The target is the bacterial ribosomal silencing factor RsfS, which keeps the two ribosomal subunits from joining. The site spans part of its β-sheet, the neighboring loops and a helical stretch toward the C-terminus. All structures and binding outcomes described here come from computation rather than measurement.

Target sequence: MTKRTPPEGQELLELCATLLGDKHVLDMHAYDMRGRSSITDFYLVGTVRNSRQMKAAAVNLTQQLKKLGVRPLHRDGGMLSTWVVLDYLDCIVHLFTPETRQYYDIESMWQEHETALQPHGASAGTQ

Starting design, a 91-residue minibinder: EEEEEEGGETEEEKRERYRRVLEEFEQLLEKIKDDEDLQGLYSYADFAYFAVKEKGEKITRSQLRKAQRLLNDLREEVEERAREREEEEEQ

Modelled complex:
Amino acid sequence: MTKRTPPEGQELLELCATLLGDKHVLDMHAYDMRGRSSITDFYLVGTVRNSRQMKAAAVNLTQQLKKLGVRPLHRDGGMLSTWVVLDYLDCIVHLFTPETRQYYDIESMWQEHETALQPHGASAGTQ
Amino acid sequence: EEEEEEGGETEEEKRERYRRVLEEFEQLLEKIKDDEDLQGLYSYADFAYFAVKEKGEKITRSQLRKAQRLLNDLREEVEERAREREEEEEQ
């Protein structure tokens, strides 16, 4: 229904969160990088349980965004077994296994800059 | 909350460590910013750098230790990939 230009900015962030939630990515948090990072507007971080879920979430995100005219910078990060980066310019997605995410725990320093995601996706469950 | 898990570090020493960690993140980011193969590492280093910088003096020793750990792991990965790339070009 929506006649539109490709989503960008916060709209893209929220769409990414929805699509990742559709693939059961958990504990998603977003951070506003505007004025702080030169490479993106938002970071979106989420947890995947294993490499199969990681791949499925990444493929679905890529395919669905492509239908809306959003093209990735084809960068899949340097640590594919436990950490993947998906770069969509306005939003960079980081997917981690739980152990890797907790090991580094960088997000604990960003709590004051966390931007709200719309209450949708993972918290509602699929039931 | 401020248990100072390590107990051996003075506030002055923590402040020096904080400045050093920031400088090392900046050096790492500068070194890899134009390397397309390292953009995933750059992205996470950048996220961590700004987190550490924005937290400032409120950073806990535990948070600083975790940031330093990531910094060290990223530096090792960068060096390892640079070495592998040069060896492949040489062969």
């Amino acid at each position: 229904m929506t006649k539109r230009t490709p989503p960008e900015g916060q709209e893209l962030l929220e769409l990414c969160a929805t699509l990742l939630g559709d693939k059961h990515v958990l504990d998603m948090h977003a951070y506003d990088m505007r004025g702080r990072s030169s490479i993106t507007d938002f970071y979106l971080v989420g947890t995947v349980r294993n490499s199969r879920q990681m791949k499925a979430a990444a493929v679905n995100l890529t395919q669905q965004l492509k239908k809306l005219g959003v093209r990735p910078l084809h960068r899949d990060g340097g640590m594919l077994s436990t950490w993947v980066v998906l770069d969509y310019l306005d939003c960079i997605v980081h997917l981690f296994t739980p152990e890797t995410r907790q090991y580094y725990d960088i997000e604990s320093m960003w709590q004051e800059h966390e931007t709200a995601l719309q209450p949708h996706g993972a918290s509602a469950g699929t039931q | 909350e401020e248990e100072e898990e390590e107990g051996g570090e003075t506030e002055e020493e923590k402040r020096e460590r904080y400045r050093r960690v920031l400088e090392e993140f900046e050096q790492l980011l500068e070194k890899i910013k134009d390397d397309e193969d390292l953009q995933g590492l750059y992205s996470y280093a950048d996220f961590a750098y700004f987190a550490v910088k924005e937290k400032g003096e409120k950073i806990t020793r535990s948070q600083l230790r975790k940031a330093q750990r990531l910094l060290n792991d990223l530096r090792e990965e960068v060096e390892e990939r640079a070495r592998e790339r040069e060896e492949e070009e040489e062969q």

The starting design is the first lead. Its second helix lies across target I39, Y43, W83, H94 and W110, and its third runs along target Y103 through M109. Each candidate is made from the current lead, and every substitution is in the binder.

The D46->Y, F47->W, K58->Y candidate is predicted to perform on par with the current lead. In the second helix, Y46 trades a hydrogen bond to target S37 for contact with target I39. W47 stays among target Y43, I106 and W110 and reaches V45 and H94, but loses a backbone hydrogen bond to W110. In the following loop, Y58 gives up a salt bridge to target E112. Gains and losses may cancel, and the lead is unchanged.

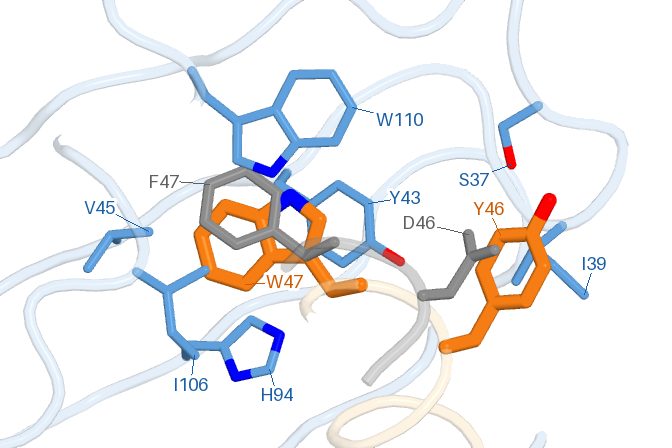
F47->W and D46->Y near target I39, Y43 and W110, with old side chains gray, new ones orange and target residues blue. The close-ups each come from a single predicted structure, whose polar contacts are dashed; a bond that most other predictions lack is treated as absent in the text.

Introduce E36->D and Q63->Y and what you get is a steep decline in predicted binding. Binder E36 is a loop residue with no lasting hold on the target, while Q63, in the third helix, rests against target M109. A ring may be too bulky there, but the variant cannot be placed reliably, so the cause is uncertain. Both are dropped.

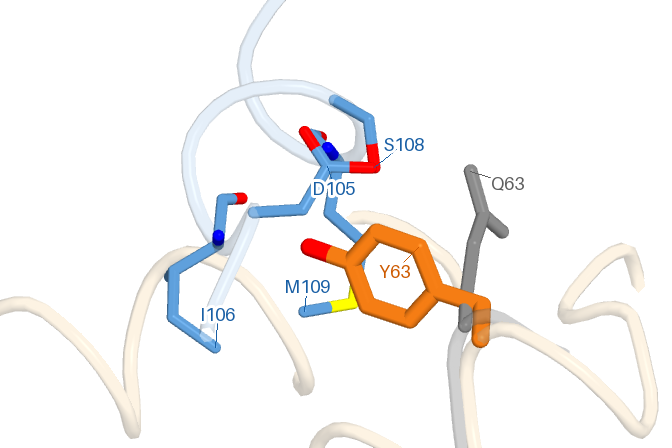
Q63->Y near target S108 and M109, with the variant laid onto the earlier pose.

Consider G40->P with R69->S, which tends to leave predicted binding alone. Position 40, early in the second helix, only grazes the target as either residue. In the third helix, the short S69 loses most of the arginine's contact with target Y103, while binder Y44 gains a hydrogen bond to target D76, perhaps compensating. The lead stands.

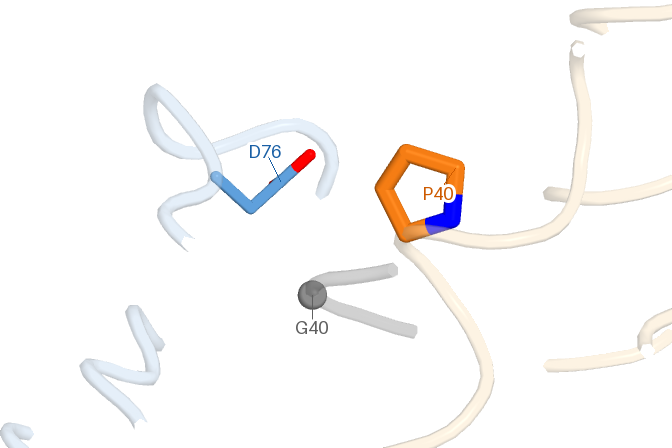
G40->P near target D76, with the old binder laid onto the new pose.

What happens to predicted binding with D46->M and F47->M is that it goes up. M46 replaces the hydrogen bond to target S37 with nonpolar contact against target I39. M47 keeps the phenylalanine's neighbors, target Y43, I106 and W110, and adds W83 and H94. Flexible, nonpolar methionine plausibly fits this largely aromatic surface well, although neither substitution can be credited alone. This candidate becomes the current lead.

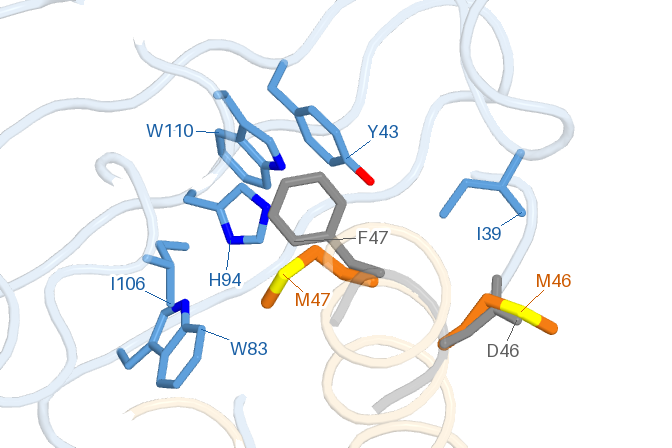
F47->M and D46->M near target I39, Y43, W83 and H94, with the old binder laid onto the new pose.

As far as modelled binding goes, F50->E with A82->L is detrimental. In the second helix, F50 leans on target I39, whereas E50 hydrogen-bonds to target S37 and S38. Binder E54 loses its own bond to S37 and pairs with target R36 instead. Position 82, in the third helix, stays clear of the target. The contacts do not clearly explain the decline, and the pair is dropped.

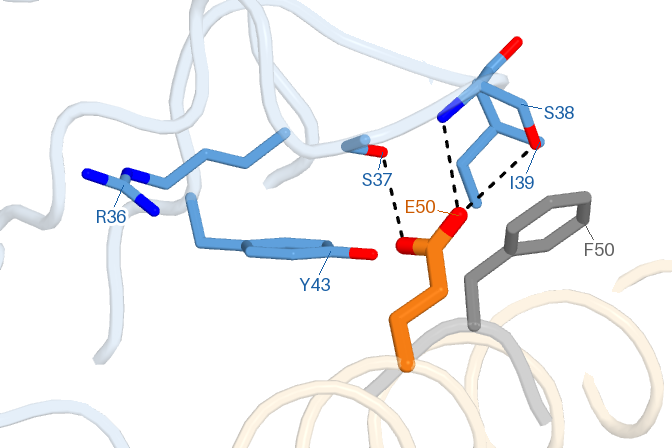
F50->E near target S37, S38 and I39.

Engineered into the current lead, Y44->M, A51->G and K55->M are predicted to tighten binding. All three are in the second helix. M44 keeps the tyrosine's contacts with target M79, W83 and V85 but lacks its hydrogen bond to the W83 backbone. G51 only brushes target M109 and W110, which the alanine pressed against, and M55 exchanges a salt bridge with target E112 for contact with M109. The pose shifts, so the gain may reflect how the whole helix settles. All three are carried forward.

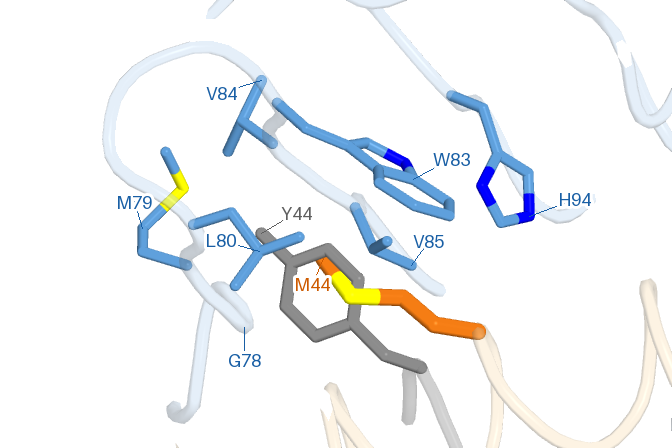
Y44->M near target M79, W83 and V85.

The I59->F, R69->W, R81->K candidate is predicted to perform far worse than the current lead. Loop residue F59 makes fuller contact with target M109 than isoleucine does. However, W69 loses the arginine's contact and backbone hydrogen bond with target Y103, and K81 loses a salt bridge to target D76. Releasing two polar anchors of the third helix together may be the cause, since serine at 69 is tolerated in an earlier candidate. None is kept.

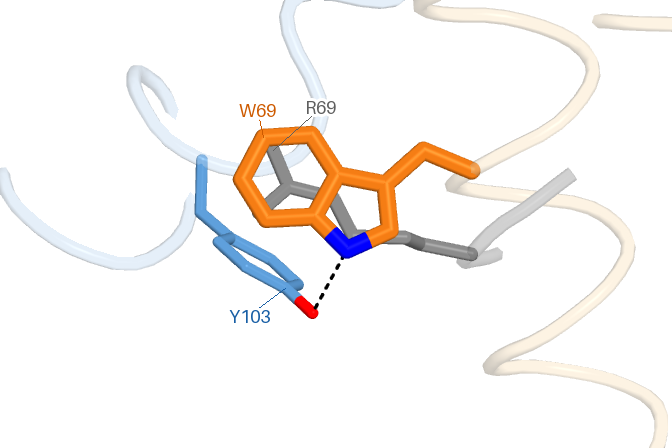
R69->W beside target Y103.

Introduce R15->E and F50->E and what you get is an improvement in predicted binding. Position 15, in the first helix, is away from the interface. F50 now lies against target W110, and E50 retains that contact while hydrogen-bonding to target S37 and S38, including the S38 backbone. Serine hydroxyls and backbone amides are good partners for a carboxylate. Since F50->E also appears in an earlier decline, the shifted pose or the accompanying substitution probably matters. This becomes the current lead.

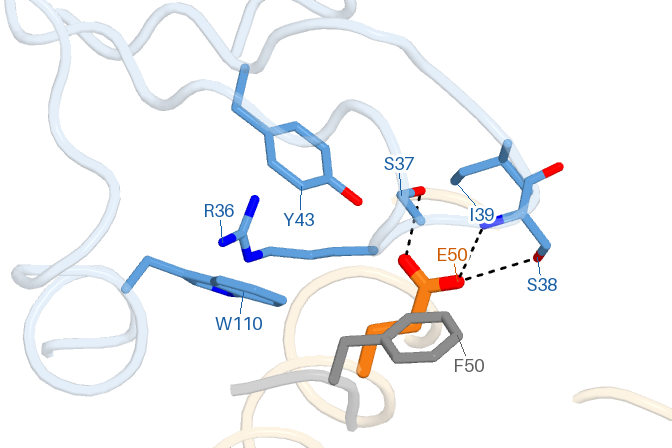
F50->E near target S37, S38 and W110.

Consider G40->M with E50->V, which tends to worsen predicted binding. M40 reaches target G78, V84 and V85, making firmer contact than glycine does. V50 still meets target W110 but cannot hydrogen-bond to the two target serines. Losing those bonds is a plausible cause, though crowding at 40 is not excluded. The lead stands.

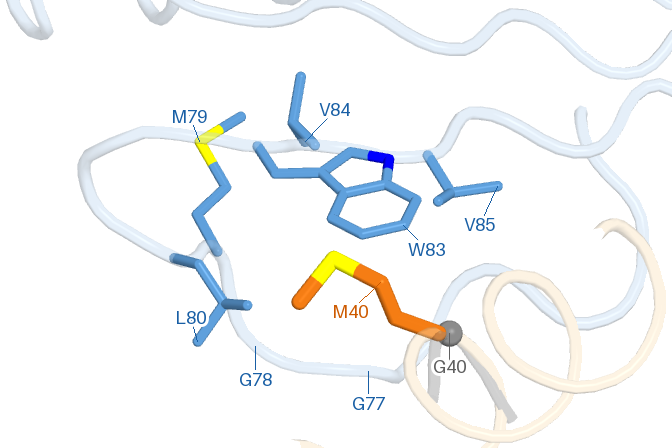
G40->M near target G78, V84 and V85.

What happens to predicted binding with M47->D and G51->Y is that it falls sharply, and no dependable binding pose emerges. In the lead, M47 sits among target Y43, H94 and I106, and G51 passes close to target M109 and W110. Burying a charge at the first position and fitting a ring at the second could each be costly. Both are discarded.

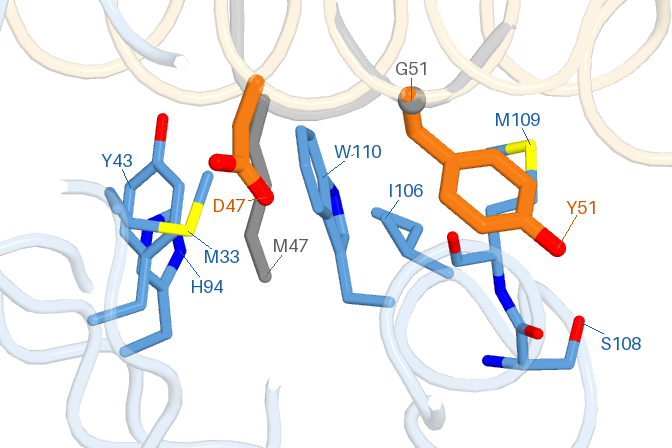
M47->D and G51->Y near target Y43, H94, M109 and W110, with the variant laid onto the earlier pose.

As far as modelled binding goes, the combination of L41->F, E54->K and E77->D is strongly detrimental. Position 41 is marginal to the interface either way. K54, late in the second helix, stays against target W110 and H113, but its hydrogen bond moves from H113 to the target M109 backbone. The shorter D77, in the third helix, no longer reaches target L80. Binder K58 and Q63 also lose their bonds to target E112 and S108, suggesting that the charge reversal unsettles this edge. None is kept.

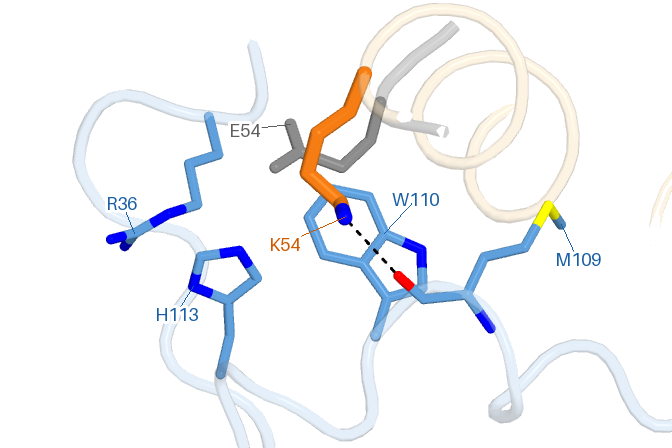
E54->K near target M109, W110 and H113.

Engineered into the current lead, Y18->R, M44->Y and M47->F are predicted to loosen binding. Y44 regains its hydrogen bond to the target W83 backbone and meets D76, but gives up target G78 and L80. F47 keeps the methionine's partners and adds contact with target E107 and W110. Two rigid rings may fit less easily together than two methionines, though R18, away from the target in the first helix, could affect the fold. The lead stands.

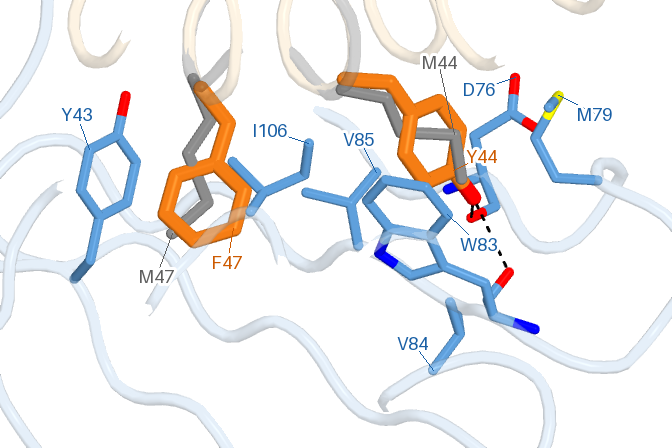
M47->F and M44->Y near target Y43, M79, W83 and I106.

The L38->H, M47->K, V52->I candidate is predicted to perform far worse than the current lead, and its placement is unreliable. In the lead, loop residue L38 skims target D76, and V52 rests on target M109. K47 would bring a charge to the surface formed by target Y43, H94 and I106. Together with the aspartate result, this suggests that 47 should stay nonpolar, although neither charge is tested alone. All three are dropped.

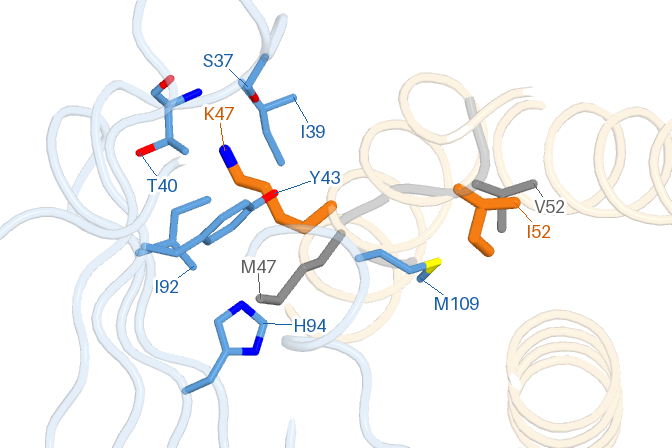
M47->K and V52->I near target Y43, H94 and M109, with the variant laid onto the earlier pose.

Introduce E80->R and E90->R and what you get is essentially no shift in predicted binding. Both lie in the third helix and neither engages the target before or after, which probably explains why reversing their charges matters so little. The lead is unchanged.

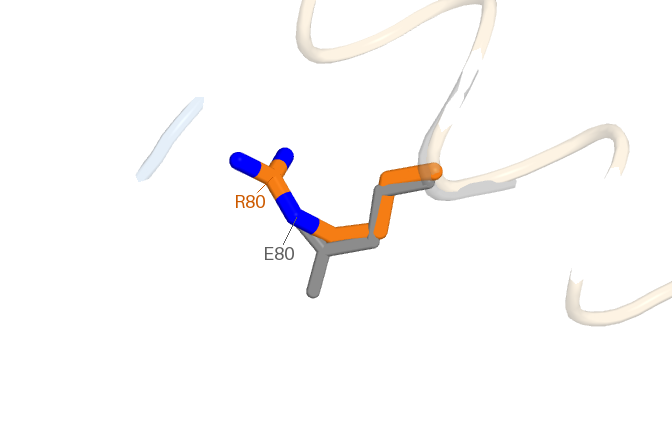
E80->R, with no target residue close enough to draw.

Consider I59->L with E77->L, which tends to leave predicted binding alone. L59 sits more fully against target M109, and L77 meets target L80 just as the glutamate does. That contact presumably depends more on side-chain reach than on charge. Neither is carried forward.

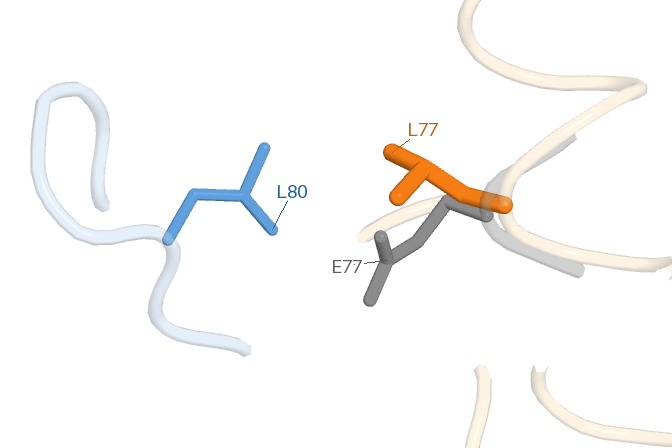
E77->L beside target L80.

What happens to predicted binding with M44->A and M47->F is that it stays about level. A44 still touches target M79 and W83 but loses G78, L80 and V85. F47 adds contact with target V45 and W110, which may make up the difference. Phenylalanine at 47 is therefore not enough by itself to explain the earlier decline alongside Y44 and R18. The lead stands.

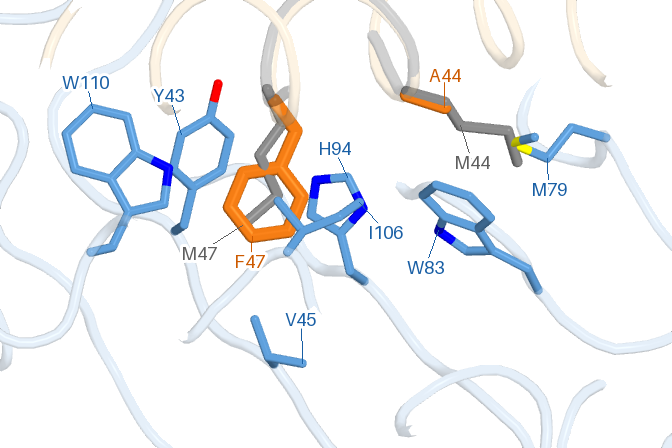
M47->F and M44->A near target V45, M79, W83 and W110.

As far as modelled binding goes, the combination of G51->Y, Q63->V and K66->Y is strongly detrimental. Y51 lodges against target M109 and W110, while binder V52 and M55 lose contact with M109, as though the ring props the helix away. V63 forfeits the glutamine's hydrogen bonds to target S108. Y66, in the third helix, lies along target Y103 and Y104 but cannot form the lysine's salt bridge to target D105. Any of these could contribute, and none is kept.

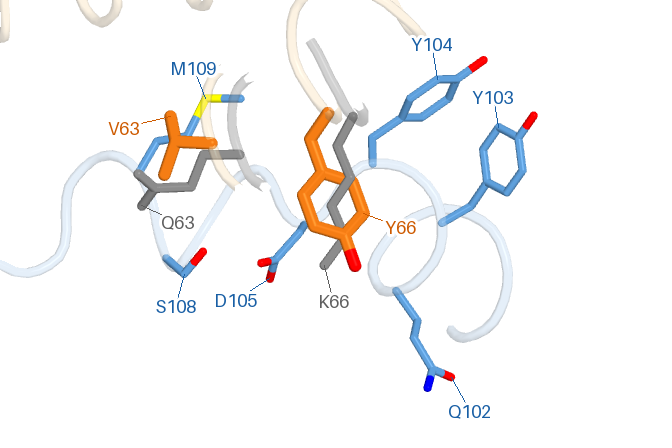
K66->Y and Q63->V near target Y103, D105, S108 and M109.

Engineered into the current lead, D37->E and E54->Q are predicted to preserve binding. Loop residue E37 loses the aspartate's salt bridge to target R75 at little apparent cost. Q54 keeps both the contact with target W110 and the hydrogen bond to target H113, so a negative charge seems unnecessary here. The lead is unchanged.

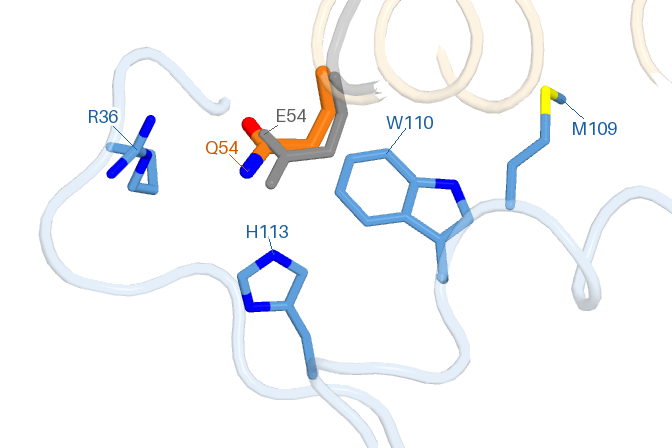
E54->Q near target W110 and H113.

The G40->P, K58->E candidate is predicted to perform on par with the current lead. P40 nestles against target G77, and E58 loses the salt bridge to target E112. As with tyrosine at 58, the loss is tolerated, perhaps because an exposed ion pair contributes little. Neither is adopted.

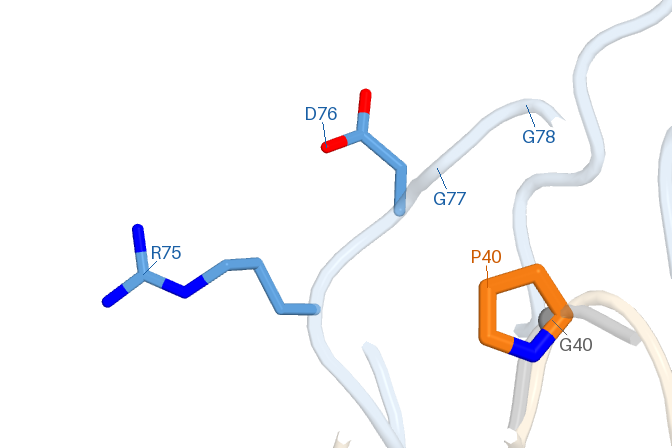
G40->P near target D76, G77 and G78.

The best design overall is the lead reached with R15->E and F50->E, which also carries Y44->M, D46->M, F47->M, A51->G and K55->M. It is predicted to bind far better than the starting design, with a confidently modelled interface.

Final sequence: EEEEEEGGETEEEKEERYRRVLEEFEQLLEKIKDDEDLQGLYSMAMMAYEGVKEMGEKITRSQLRKAQRLLNDLREEVEERAREREEEEEQ

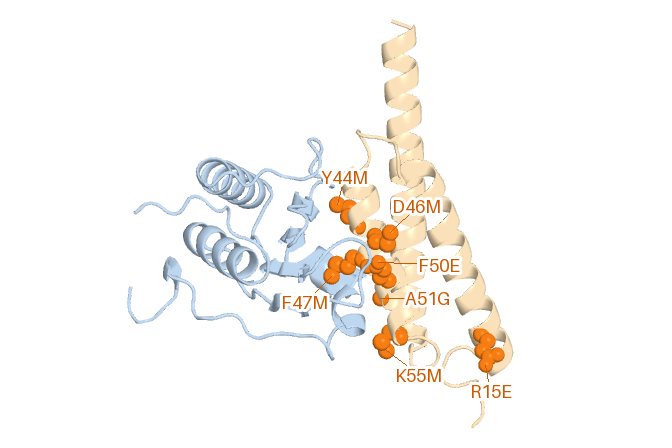
The final complex, with the target pale blue, the binder pale orange and side chains that differ from the start as orange spheres.

For this target, the predictions favor a nonpolar center on the binder's second helix: M44 against target M79, W83 and V85, M46 against target I39, and M47 among target Y43, H94 and I106. Aromatic residues can also serve at 47. Binder V52 and M55 cover target M109, with a small residue at 51 between the two surfaces, and binder L70 meets target W83, Y104 and I106.

Around that center they favor polar side chains. In the final pose, binder E50 bonds to target S37 and S38, and glutamate or glutamine at 54 to target H113. On the third helix, Q63, K66, R69 and R81 pair with target S108, D105, Y103 and D76, respectively. Binder positions 37, 58, 80 and 90 appear more forgiving.

The predictions disfavor a charge at binder position 47, tyrosine at 51, lysine at 54 and the loss of several third-helix polar contacts at once. Each of these is inferred from substitutions made in groups.